The surface covered by this antibody Fv was a set of neighbouring beta strands and an adjoining loop on the reverse transcriptase RNase H-like domain-containing protein of quinoa (Chenopodium quinoa). The sequence used may be just one domain of that protein. All structures and outcomes here were a model's predictions, not laboratory measurements.

Target: MTPPLLSKTADGKSLQLYLAVSTQAVSAVLAREAESQQLPVYYISKTLLSVETRYSSLEKLVLALVVASRKIRHYFETHPIVVKTNYSVKVVLRRPELTG

Starting antibody: VH: DVQLQESGPSLVKPSQTLSLTCSVTGDSITSGSWSWIRKFPGNRLEYMGYVRSSGNARYNPSLKSRISITRDTSKNQYYLDLNSVTTEDTATYYCANGNLEYWGQGTLVTVSA VL: DIVLTQSPATLSVTPGNSVSLSCRASQSEGVVPHWYQQKSHESPRLLIKYTFVLESGIPSRFSGSGSGTDFTLSINSVETEDFGMYFCQQVSDRSTTFGGGTKLEIK

The two are predicted to dock like this:
Amino acid sequence: MTPPLLSKTADGKSLQLYLAVSTQAVSAVLAREAESQQLPVYYISKTLLSVETRYSSLEKLVLALVVASRKIRHYFETHPIVVKTNYSVKVVLRRPELTG
Amino acid sequence: DVQLQESGPSLVKPSQTLSLTCSVTGDSITSGSWSWIRKFPGNRLEYMGYVRSSGNARYNPSLKSRISITRDTSKNQYYLDLNSVTTEDTATYYCANGNLEYWGQGTLVTVSA
Amino acid sequence: DIVLTQSPATLSVTPGNSVSLSCRASQSEGVVPHWYQQKSHESPRLLIKYTFVLESGIPSRFSGSGSGTDFTLSINSVETEDFGMYFCQQVSDRSTTFGGGTKLEIK
Repeated sequence: MTPPLLSKTADGKSLQLYLAVSTQAVSAVLAREAESQQLPVYYISKTLLSVETRYSSLEKLVLALVVASRKIRHYFETHPIVVKTNYSVKVVLRRPELTG
Repeated sequence: DVQLQESGPSLVKPSQTLSLTCSVTGDSITSGSWSWIRKFPGNRLEYMGYVRSSGNARYNPSLKSRISITRDTSKNQYYLDLNSVTTEDTATYYCANGNLEYWGQGTLVTVSA
Repeated sequence: DIVLTQSPATLSVTPGNSVSLSCRASQSEGVVPHWYQQKSHESPRLLIKYTFVLESGIPSRFSGSGSGTDFTLSINSVETEDFGMYFCQQVSDRSTTFGGGTKLEIK
């Protein structure tokens, strides 16, 4: 995963997580709003394993979310996260601290 | 929804100030940020700057000595002033919101003697 | 400043064929470009955010990809309404810049 650090966040402010899938990869971009402009914060990509390439688009989106939640756990713990997809699914997430 | 429209002169003489107005409908200009962009002959785009929701502006460094972006919240308008223009400032000028999602129609401004 | 170099400057295509438009950045860090279309006598239209996020209302024949310094806008099965200029754009804490554009024209 090659995560570009694009801009800094302000703690507690809502962030937007954009997810995308292809036949061979899943990707996510974490974005923030600064003074009414959206700026990228973090980029994540994962090349799919052979078995994962056979997942449905929805299953790949769930995988993208899981991969993102692991790679950028700090942001999930410190910000409400609004997940954006082209499947008309909107989820506000705050990563639980249940695992410690 | 949000609509933007540029207005102002189409011809400006060298050394004068180019002054343009952007009229915004469908949203309050105090709730967001608002940009000016220009397109030169030859299709090169240049981001000029924006005014923030706070009312403060930020400018492209290449223009900083000559540019001013201001607003009038009672008219729901914001403005571009570009001082000391030359023929190299001939371009189509666009207003747009901060994320460049909504653009005006554009206005061609020619700088010539 | 981050320089975005688009190539080719002009791309001629017969409707129905597929094309790819290139955007190359002068540095890899901080670049997740957006893509815009501008048809003749129209204002720019946002197509793709953050390299790969298709905007609502944009046909699925448009897609974006790339990483590092090399980014691509792909149009599968070009339609007559797709001809015009295409620009990539980056935004960061420090600057907002555009590529020089690619003109997509009928062959």

Numbering runs sequentially along each chain, not by an antibody scheme. Antibody residues are marked heavy or light, and all others belong to the target.

At the start, light CDR-L2 lay across the strands, with light Tyr50 against Tyr18, Val29, Ala31 and Pro40, and light Phe52 against a patch including Ala20, Ser27, Val29 and Tyr43. The heavy chain met the polar stretch from Glu35 to Gln38. This design served as the current lead until a mutant outperformed it.

Light V53P, in CDR-L2, made binding less likely, by the model. Light Val53 had rested against Tyr18, whereas the proline mutant could not be placed on the target with confidence. Proline restricts the backbone and lacks an amide hydrogen, so it may have distorted the loop.

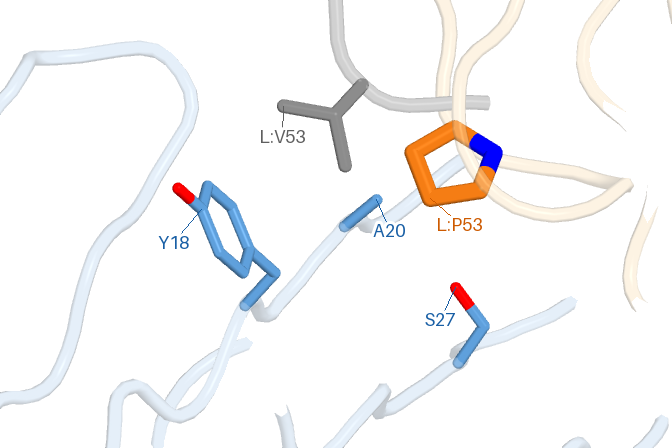
Light V53P near Tyr18, Ala20 and Ser27, with the old side chain gray, the new one orange and the target's residues blue. Each close-up shows one of several predicted models, with close polar atoms joined by dashes; the text follows the consensus of the predictions, so the two can differ.

Light G30I in CDR-L1, paired with light D93A in CDR-L3, left the predicted chance of binding about the same. Light Ile30 reached Pro40 and Val41, where glycine had only grazed Leu6, but light Ala93 gave up the aspartate's contact with Ser7 and salt bridge to Arg32. The effects may have cancelled, or both may have been small. Neither change was kept.

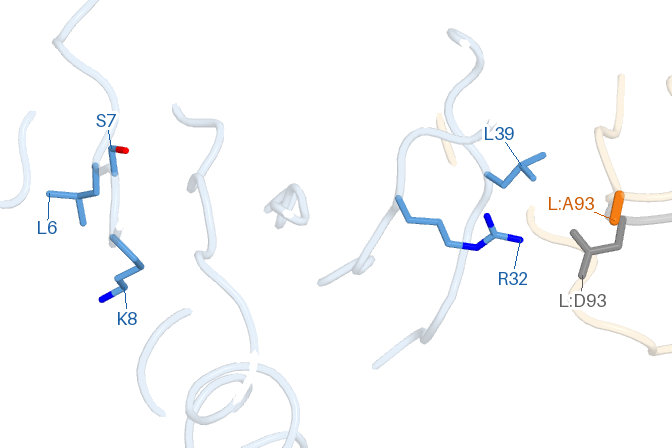
Light D93A beside Ser7, Arg32 and Leu39.

With light V32T, in CDR-L1, the model judged the antibody more likely to bind. Valine had only brushed Leu6 and Val29, while threonine settled against Tyr43. Light Tyr50 also gained contact with Gln38, although heavy Asn99 lost its hydrogen bond to that residue's backbone. Threonine and valine are similar in size, so a subtle repositioning may have been responsible. This mutant became the current lead.

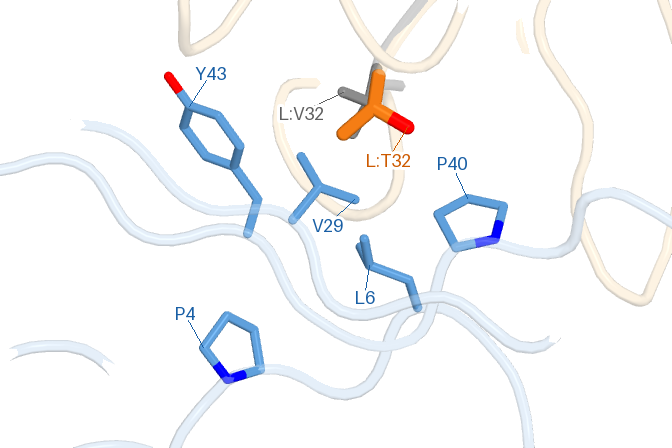
Light V32T among Leu6, Val29, Pro40 and Tyr43.

At the same position, light T32L was again more likely to bind, by the model. Leucine kept the Tyr43 contact and extended to Leu6, Val29 and Pro40, suggesting that its longer hydrocarbon side chain filled a hydrophobic hollow. The antibody also shifted on the target, restoring the bond from heavy Asn99 to Gln38 and losing heavy-chain hydrogen bonds to Glu35. Leucine was carried forward.

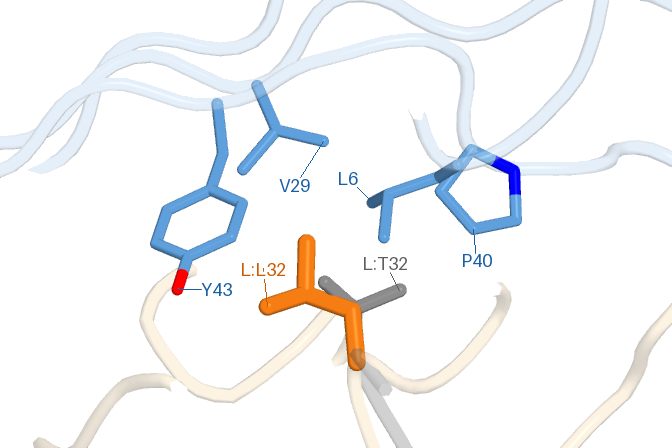
Light T32L with Leu6, Val29, Pro40 and Tyr43.

Heavy Y50R in CDR-H2 and heavy N99Y in CDR-H3 together raised the modelled likelihood of binding. Heavy Tyr50 had by now only skimmed Gln37, and arginine lay against Ser36 instead. Heavy Tyr99 traded the asparagine's hydrogen bond for packing against Ser36 and Gln38, while light Tyr50 gained a hydrogen bond to Glu33. Closer cover of the loop may have helped, but neither change could be credited alone. Both entered the current lead.

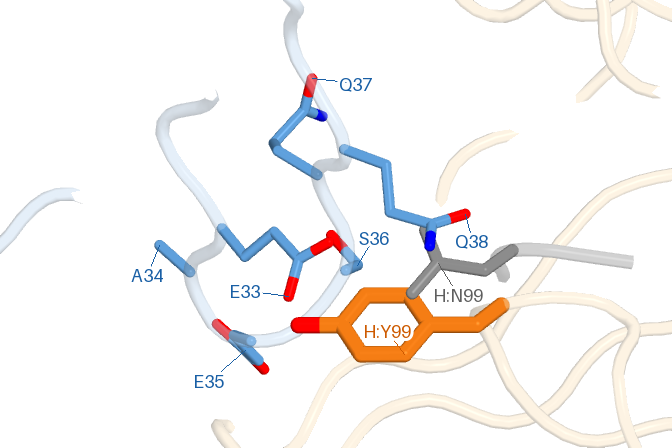
Heavy N99Y along the stretch from Glu33 to Gln38.

The mutant carrying heavy R50S and light L32S was far less likely to bind, by the model. Heavy Ser50 made no lasting contact with the target, and light Ser32 retained only Pro40 of the leucine's partners. Shortening both side chains probably left gaps at separate parts of the interface. The pair was discarded.

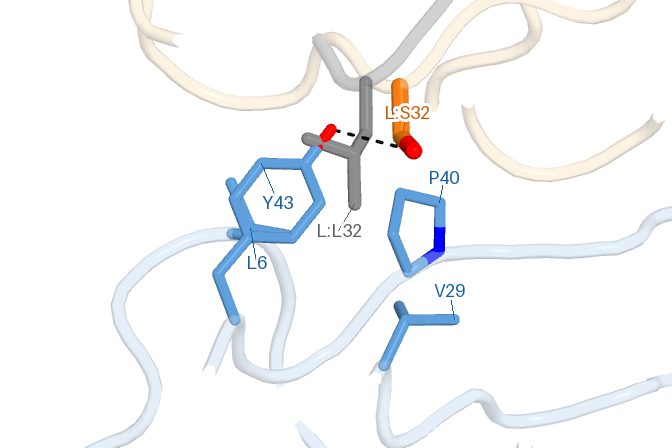
Light L32S facing Leu6, Val29, Pro40 and Tyr43.

Restoring two starting residues, through heavy Y99N and light L32V, lowered the predicted chance of binding. Heavy Asn99 recovered its hydrogen bond to the Gln38 backbone but lacked the Ser36 contact, and light Val32 reached only Tyr43. Light Tyr50 also lost its bond to Glu33. New hydrogen bonds from the heavy chain apparently did not repay these losses, so the current lead stood.

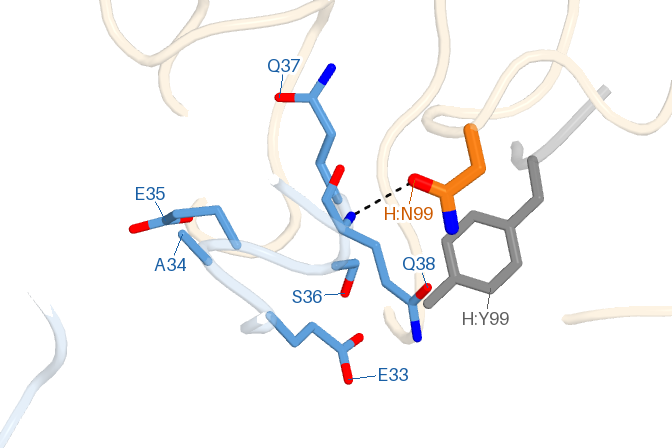
Heavy Y99N near Glu33, Ser36 and Gln38.

Heavy R50K with heavy S54I, both in CDR-H2, was about as likely to bind as the current lead, by the model. Lysine preserved the positive charge but only grazed Glu35 and Ser36, and isoleucine lost the serine's faint touch on Glu35. Heavy Ser33 picked up a hydrogen bond to Glu35. The arginine's particular packing therefore seemed replaceable, though the pair was not adopted.

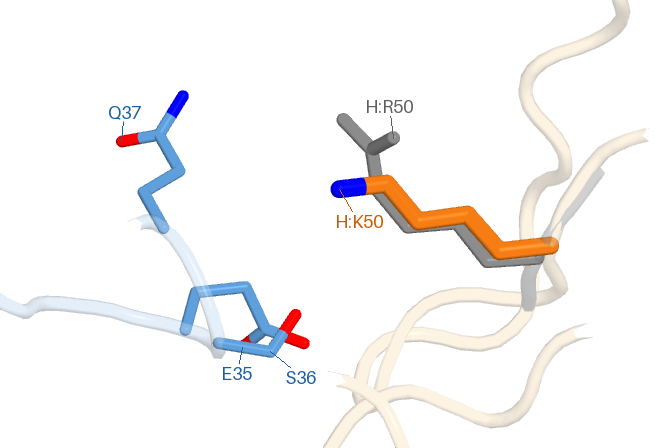
Heavy R50K beside Glu35, Ser36 and Gln37.

Light F52T, in CDR-L2, made the antibody far less likely to bind in the model. The phenyl ring had covered Ser27, Val29 and Tyr43, whereas threonine offered only a hydrogen bond to Ser27. Light Leu32 and light Tyr50 lost contacts too. A small polar group was apparently a poor substitute for a broad nonpolar face.

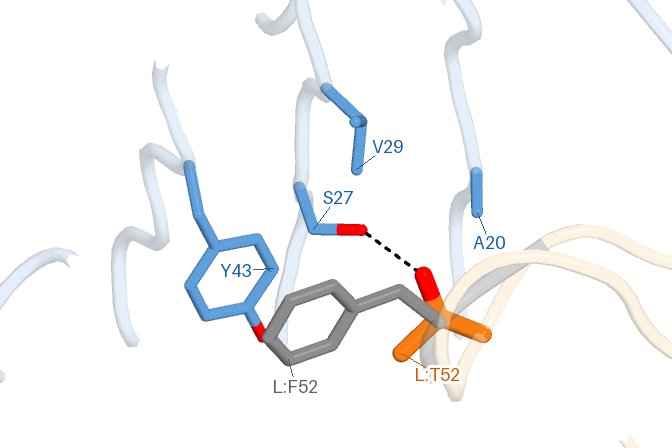
Light F52T over Ala20, Ser27, Val29 and Tyr43.

For light F52E, the predicted chance of binding likewise fell sharply. The model found no reliable placement for this mutant, so there were no new contacts to compare. Glutamate would both remove the ring and bring a charge to a largely nonpolar patch, where shedding water is costly. Light Phe52 stayed.

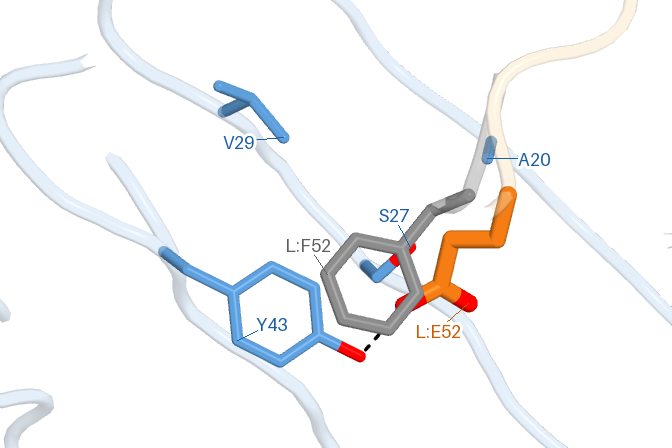
Light F52E with Ala20, Ser27, Val29 and Tyr43.

Light Y50N, in the same loop, was less likely to bind, by the model. Tyrosine had spanned Tyr18, Val29, Ala31, Glu33, Gln38 and Pro40, with a hydrogen bond to Glu33. Asparagine kept the Val29 contact and hydrogen-bonded to Gln38, but was probably too small to cover the rest. Tyrosine was retained.

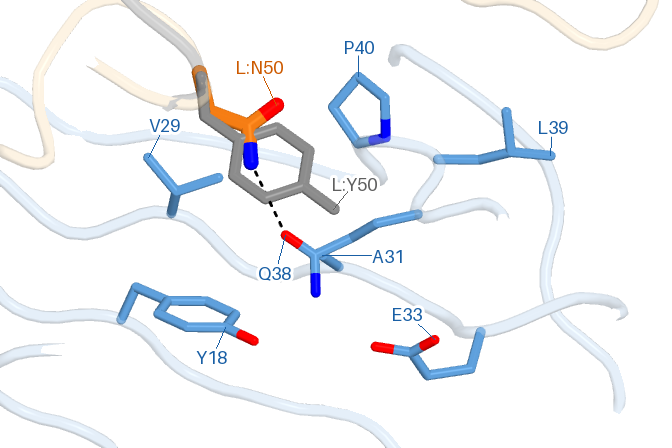
Light Y50N amid Tyr18, Val29, Glu33 and Gln38.

Combining light V53Y in CDR-L2 with light V91T in CDR-L3 made binding more likely, by the model. Where valine had met only Tyr18, light Tyr53 also lay against Leu19, Lys84 and Thr85 and hydrogen-bonded to the Thr85 backbone. Light Thr91 remained marginal to the interface, like the valine before it, and heavy Ser33 gained a hydrogen bond to Glu35. The tyrosine's wider reach was the more plausible cause, but it was never tested alone. This mutant became the current lead.

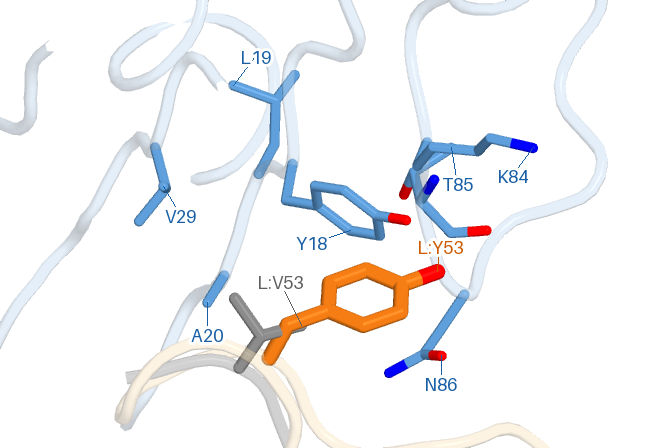
Light V53Y near Tyr18, Leu19, Lys84 and Thr85.

Heavy S33E in CDR-H1, together with light F52L, was predicted to be far less likely to bind. Heavy Glu33 formed hydrogen bonds to Ser36 but placed an acid against the target's Glu35, to which serine had been hydrogen-bonded. Light Leu52 kept Tyr43 and lost Ser27, Val29 and Ser45. Charge repulsion, the missing ring or both could explain the drop, and neither change was kept.

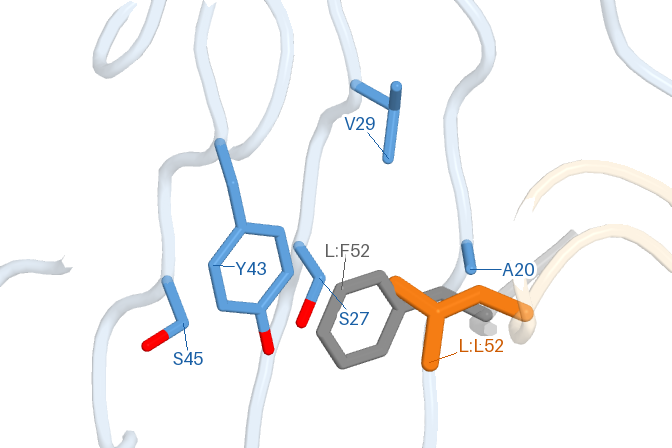
Light F52L over Ser27, Val29, Tyr43 and Ser45.

Light Y50H left the odds of binding essentially unchanged, by the model. Histidine still lay against Tyr18, Val29 and Gln38, but lost Ala31 and the hydrogen bond to Glu33, a residue to which heavy Tyr99 now bonded. Set beside the asparagine result, this suggested that a flat ring mattered more than the tyrosine hydroxyl. The current lead kept its tyrosine.

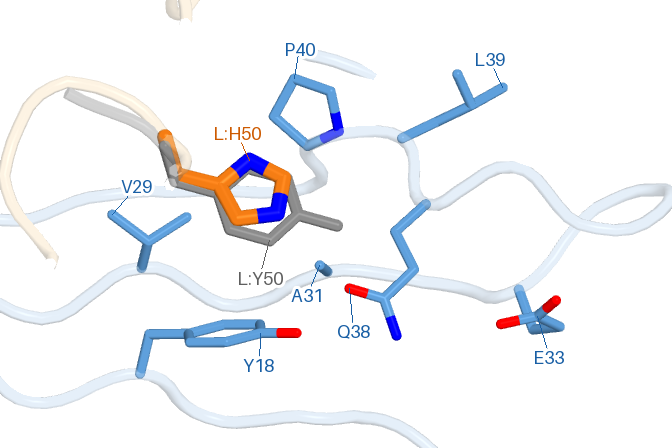
Light Y50H among Tyr18, Val29, Glu33 and Gln38.

When heavy G32P in CDR-H1 accompanied light Y50I, binding became far less likely in the model. Proline pressed against Glu35 and Ser36, which added to the glycine's slight contact, yet nearby heavy-chain hydrogen bonds to both were lost. Light Ile50 held Tyr18 and Val29 but not Ala31, Glu33 or Gln38. A stiffened loop and the loss of the ring could each have contributed. The pair was set aside.

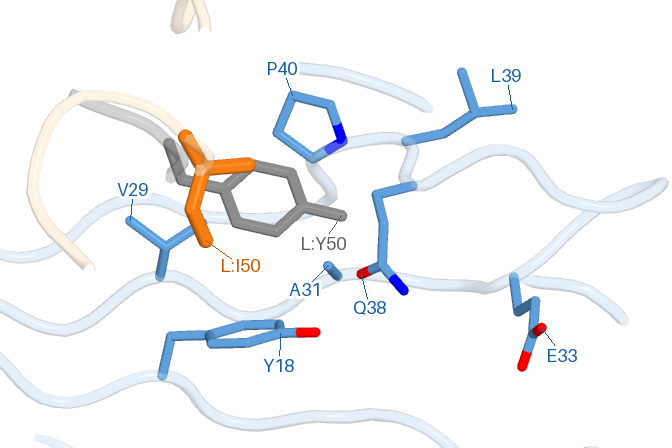
Light Y50I with Tyr18, Val29, Ala31, Glu33 and Gln38.

Light L32Y was far less likely to bind, by the model. Tyrosine retained Pro40 and Tyr43 and exchanged Val29 for Leu6, while light Phe52 lost Ser45 and light Tyr53 lost Leu19. These modest differences did not fully explain so large a drop. The ring may have been too bulky for the hollow, nudging CDR-L2 out of place. Leucine remained.

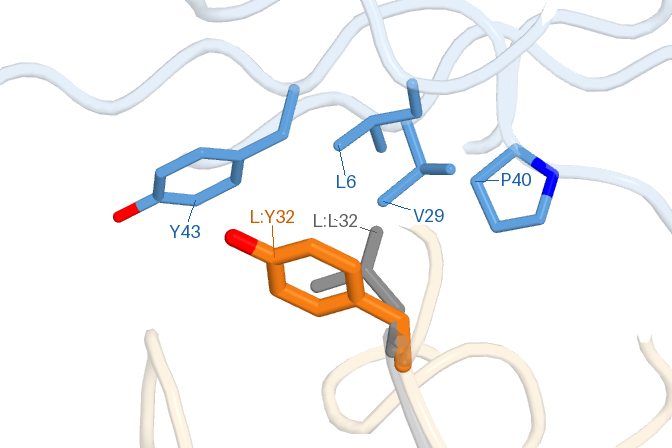
Light L32Y against Leu6, Val29, Pro40 and Tyr43.

Light D93E made no real difference to the predicted likelihood of binding. The aspartate had by this stage only brushed Gln37 and Leu39, and the longer glutamate lay against Leu39 and formed a salt bridge with Arg32. An exposed ion pair competes with water, which may be why it added little. The change was not carried forward.

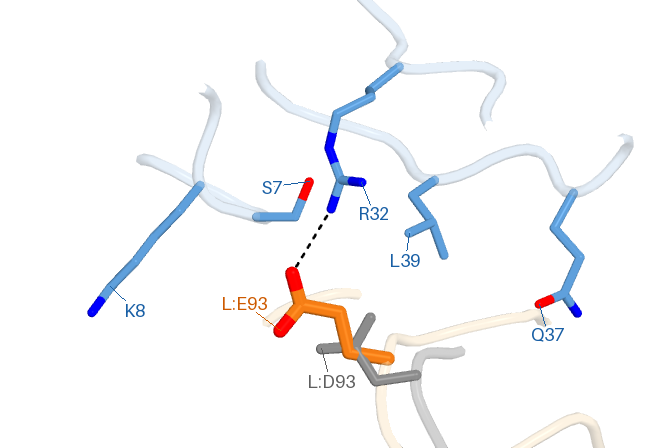
Light D93E near Arg32, Gln37 and Leu39.

Heavy S53F in CDR-H2, with heavy Y99R, left the antibody far less likely to bind, by the model. Heavy Ser53 had hydrogen-bonded to Glu35 through both backbone and side chain, whereas phenylalanine merely grazed Ser36. Heavy Arg99 kept Gln38 and formed a salt bridge with Glu33, but lost Ser36. Heavy Arg50 gained a salt bridge to Glu35 as well, yet the new ion pairs apparently could not make up for the altered fit around the loop. Both changes were dropped.

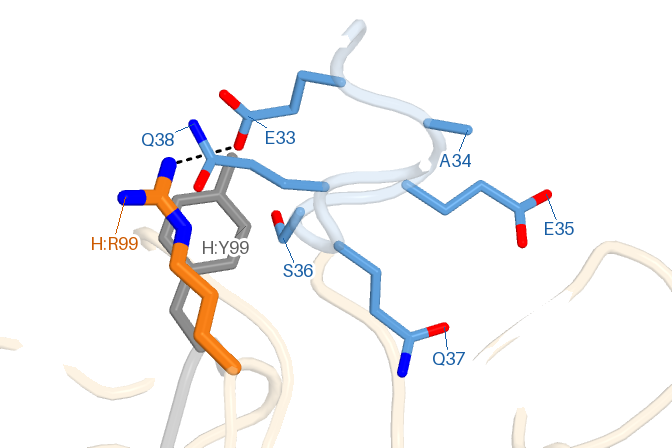
Heavy Y99R beside Glu33, Ser36 and Gln38.

The best design overall carried heavy Y50R and N99Y with light V32L, V53Y and V91T. By the model it was far more likely to bind than the starting antibody, although its interface was predicted with only moderate confidence.

Final antibody: VH: DVQLQESGPSLVKPSQTLSLTCSVTGDSITSGSWSWIRKFPGNRLEYMGRVRSSGNARYNPSLKSRISITRDTSKNQYYLDLNSVTTEDTATYYCANGYLEYWGQGTLVTVSA VL: DIVLTQSPATLSVTPGNSVSLSCRASQSEGVLPHWYQQKSHESPRLLIKYTFYLESGIPSRFSGSGSGTDFTLSINSVETEDFGMYFCQQTSDRSTTFGGGTKLEIK

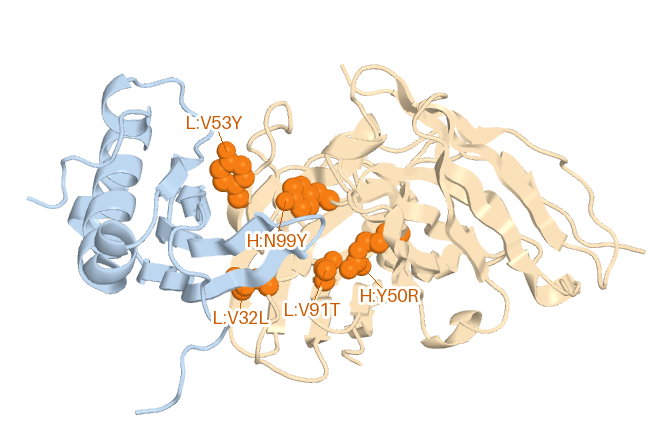
The whole final complex, with the target pale blue, the antibody pale orange and the side chains that differ from the start as orange spheres.

For this target, the predictions favored broad, well-fitted cover of the strands by the light chain. The clearest preferences were for phenylalanine at light 52 over Val29 and Tyr43, leucine at light 32 against Val29, Pro40 and Tyr43, and an aromatic ring, tyrosine or histidine, at light 50. Tyrosine at light 53, reaching toward Lys84 and Thr85, belonged to a favored pair. Around Glu35 to Gln38, the predictions leaned toward small hydrogen-bonding serines at heavy 33 and 53, a long basic side chain at heavy 50 and tyrosine at heavy 99, though all of that evidence came from paired changes.

The predictions argued against proline at light 53, small polar or acidic residues at light 52, asparagine at light 50 and a bulky ring at light 32. An acid facing Glu35 was also suspect, and extra salt bridges or hydrogen bonds gave no dependable predicted gain, especially where they came at the cost of close packing.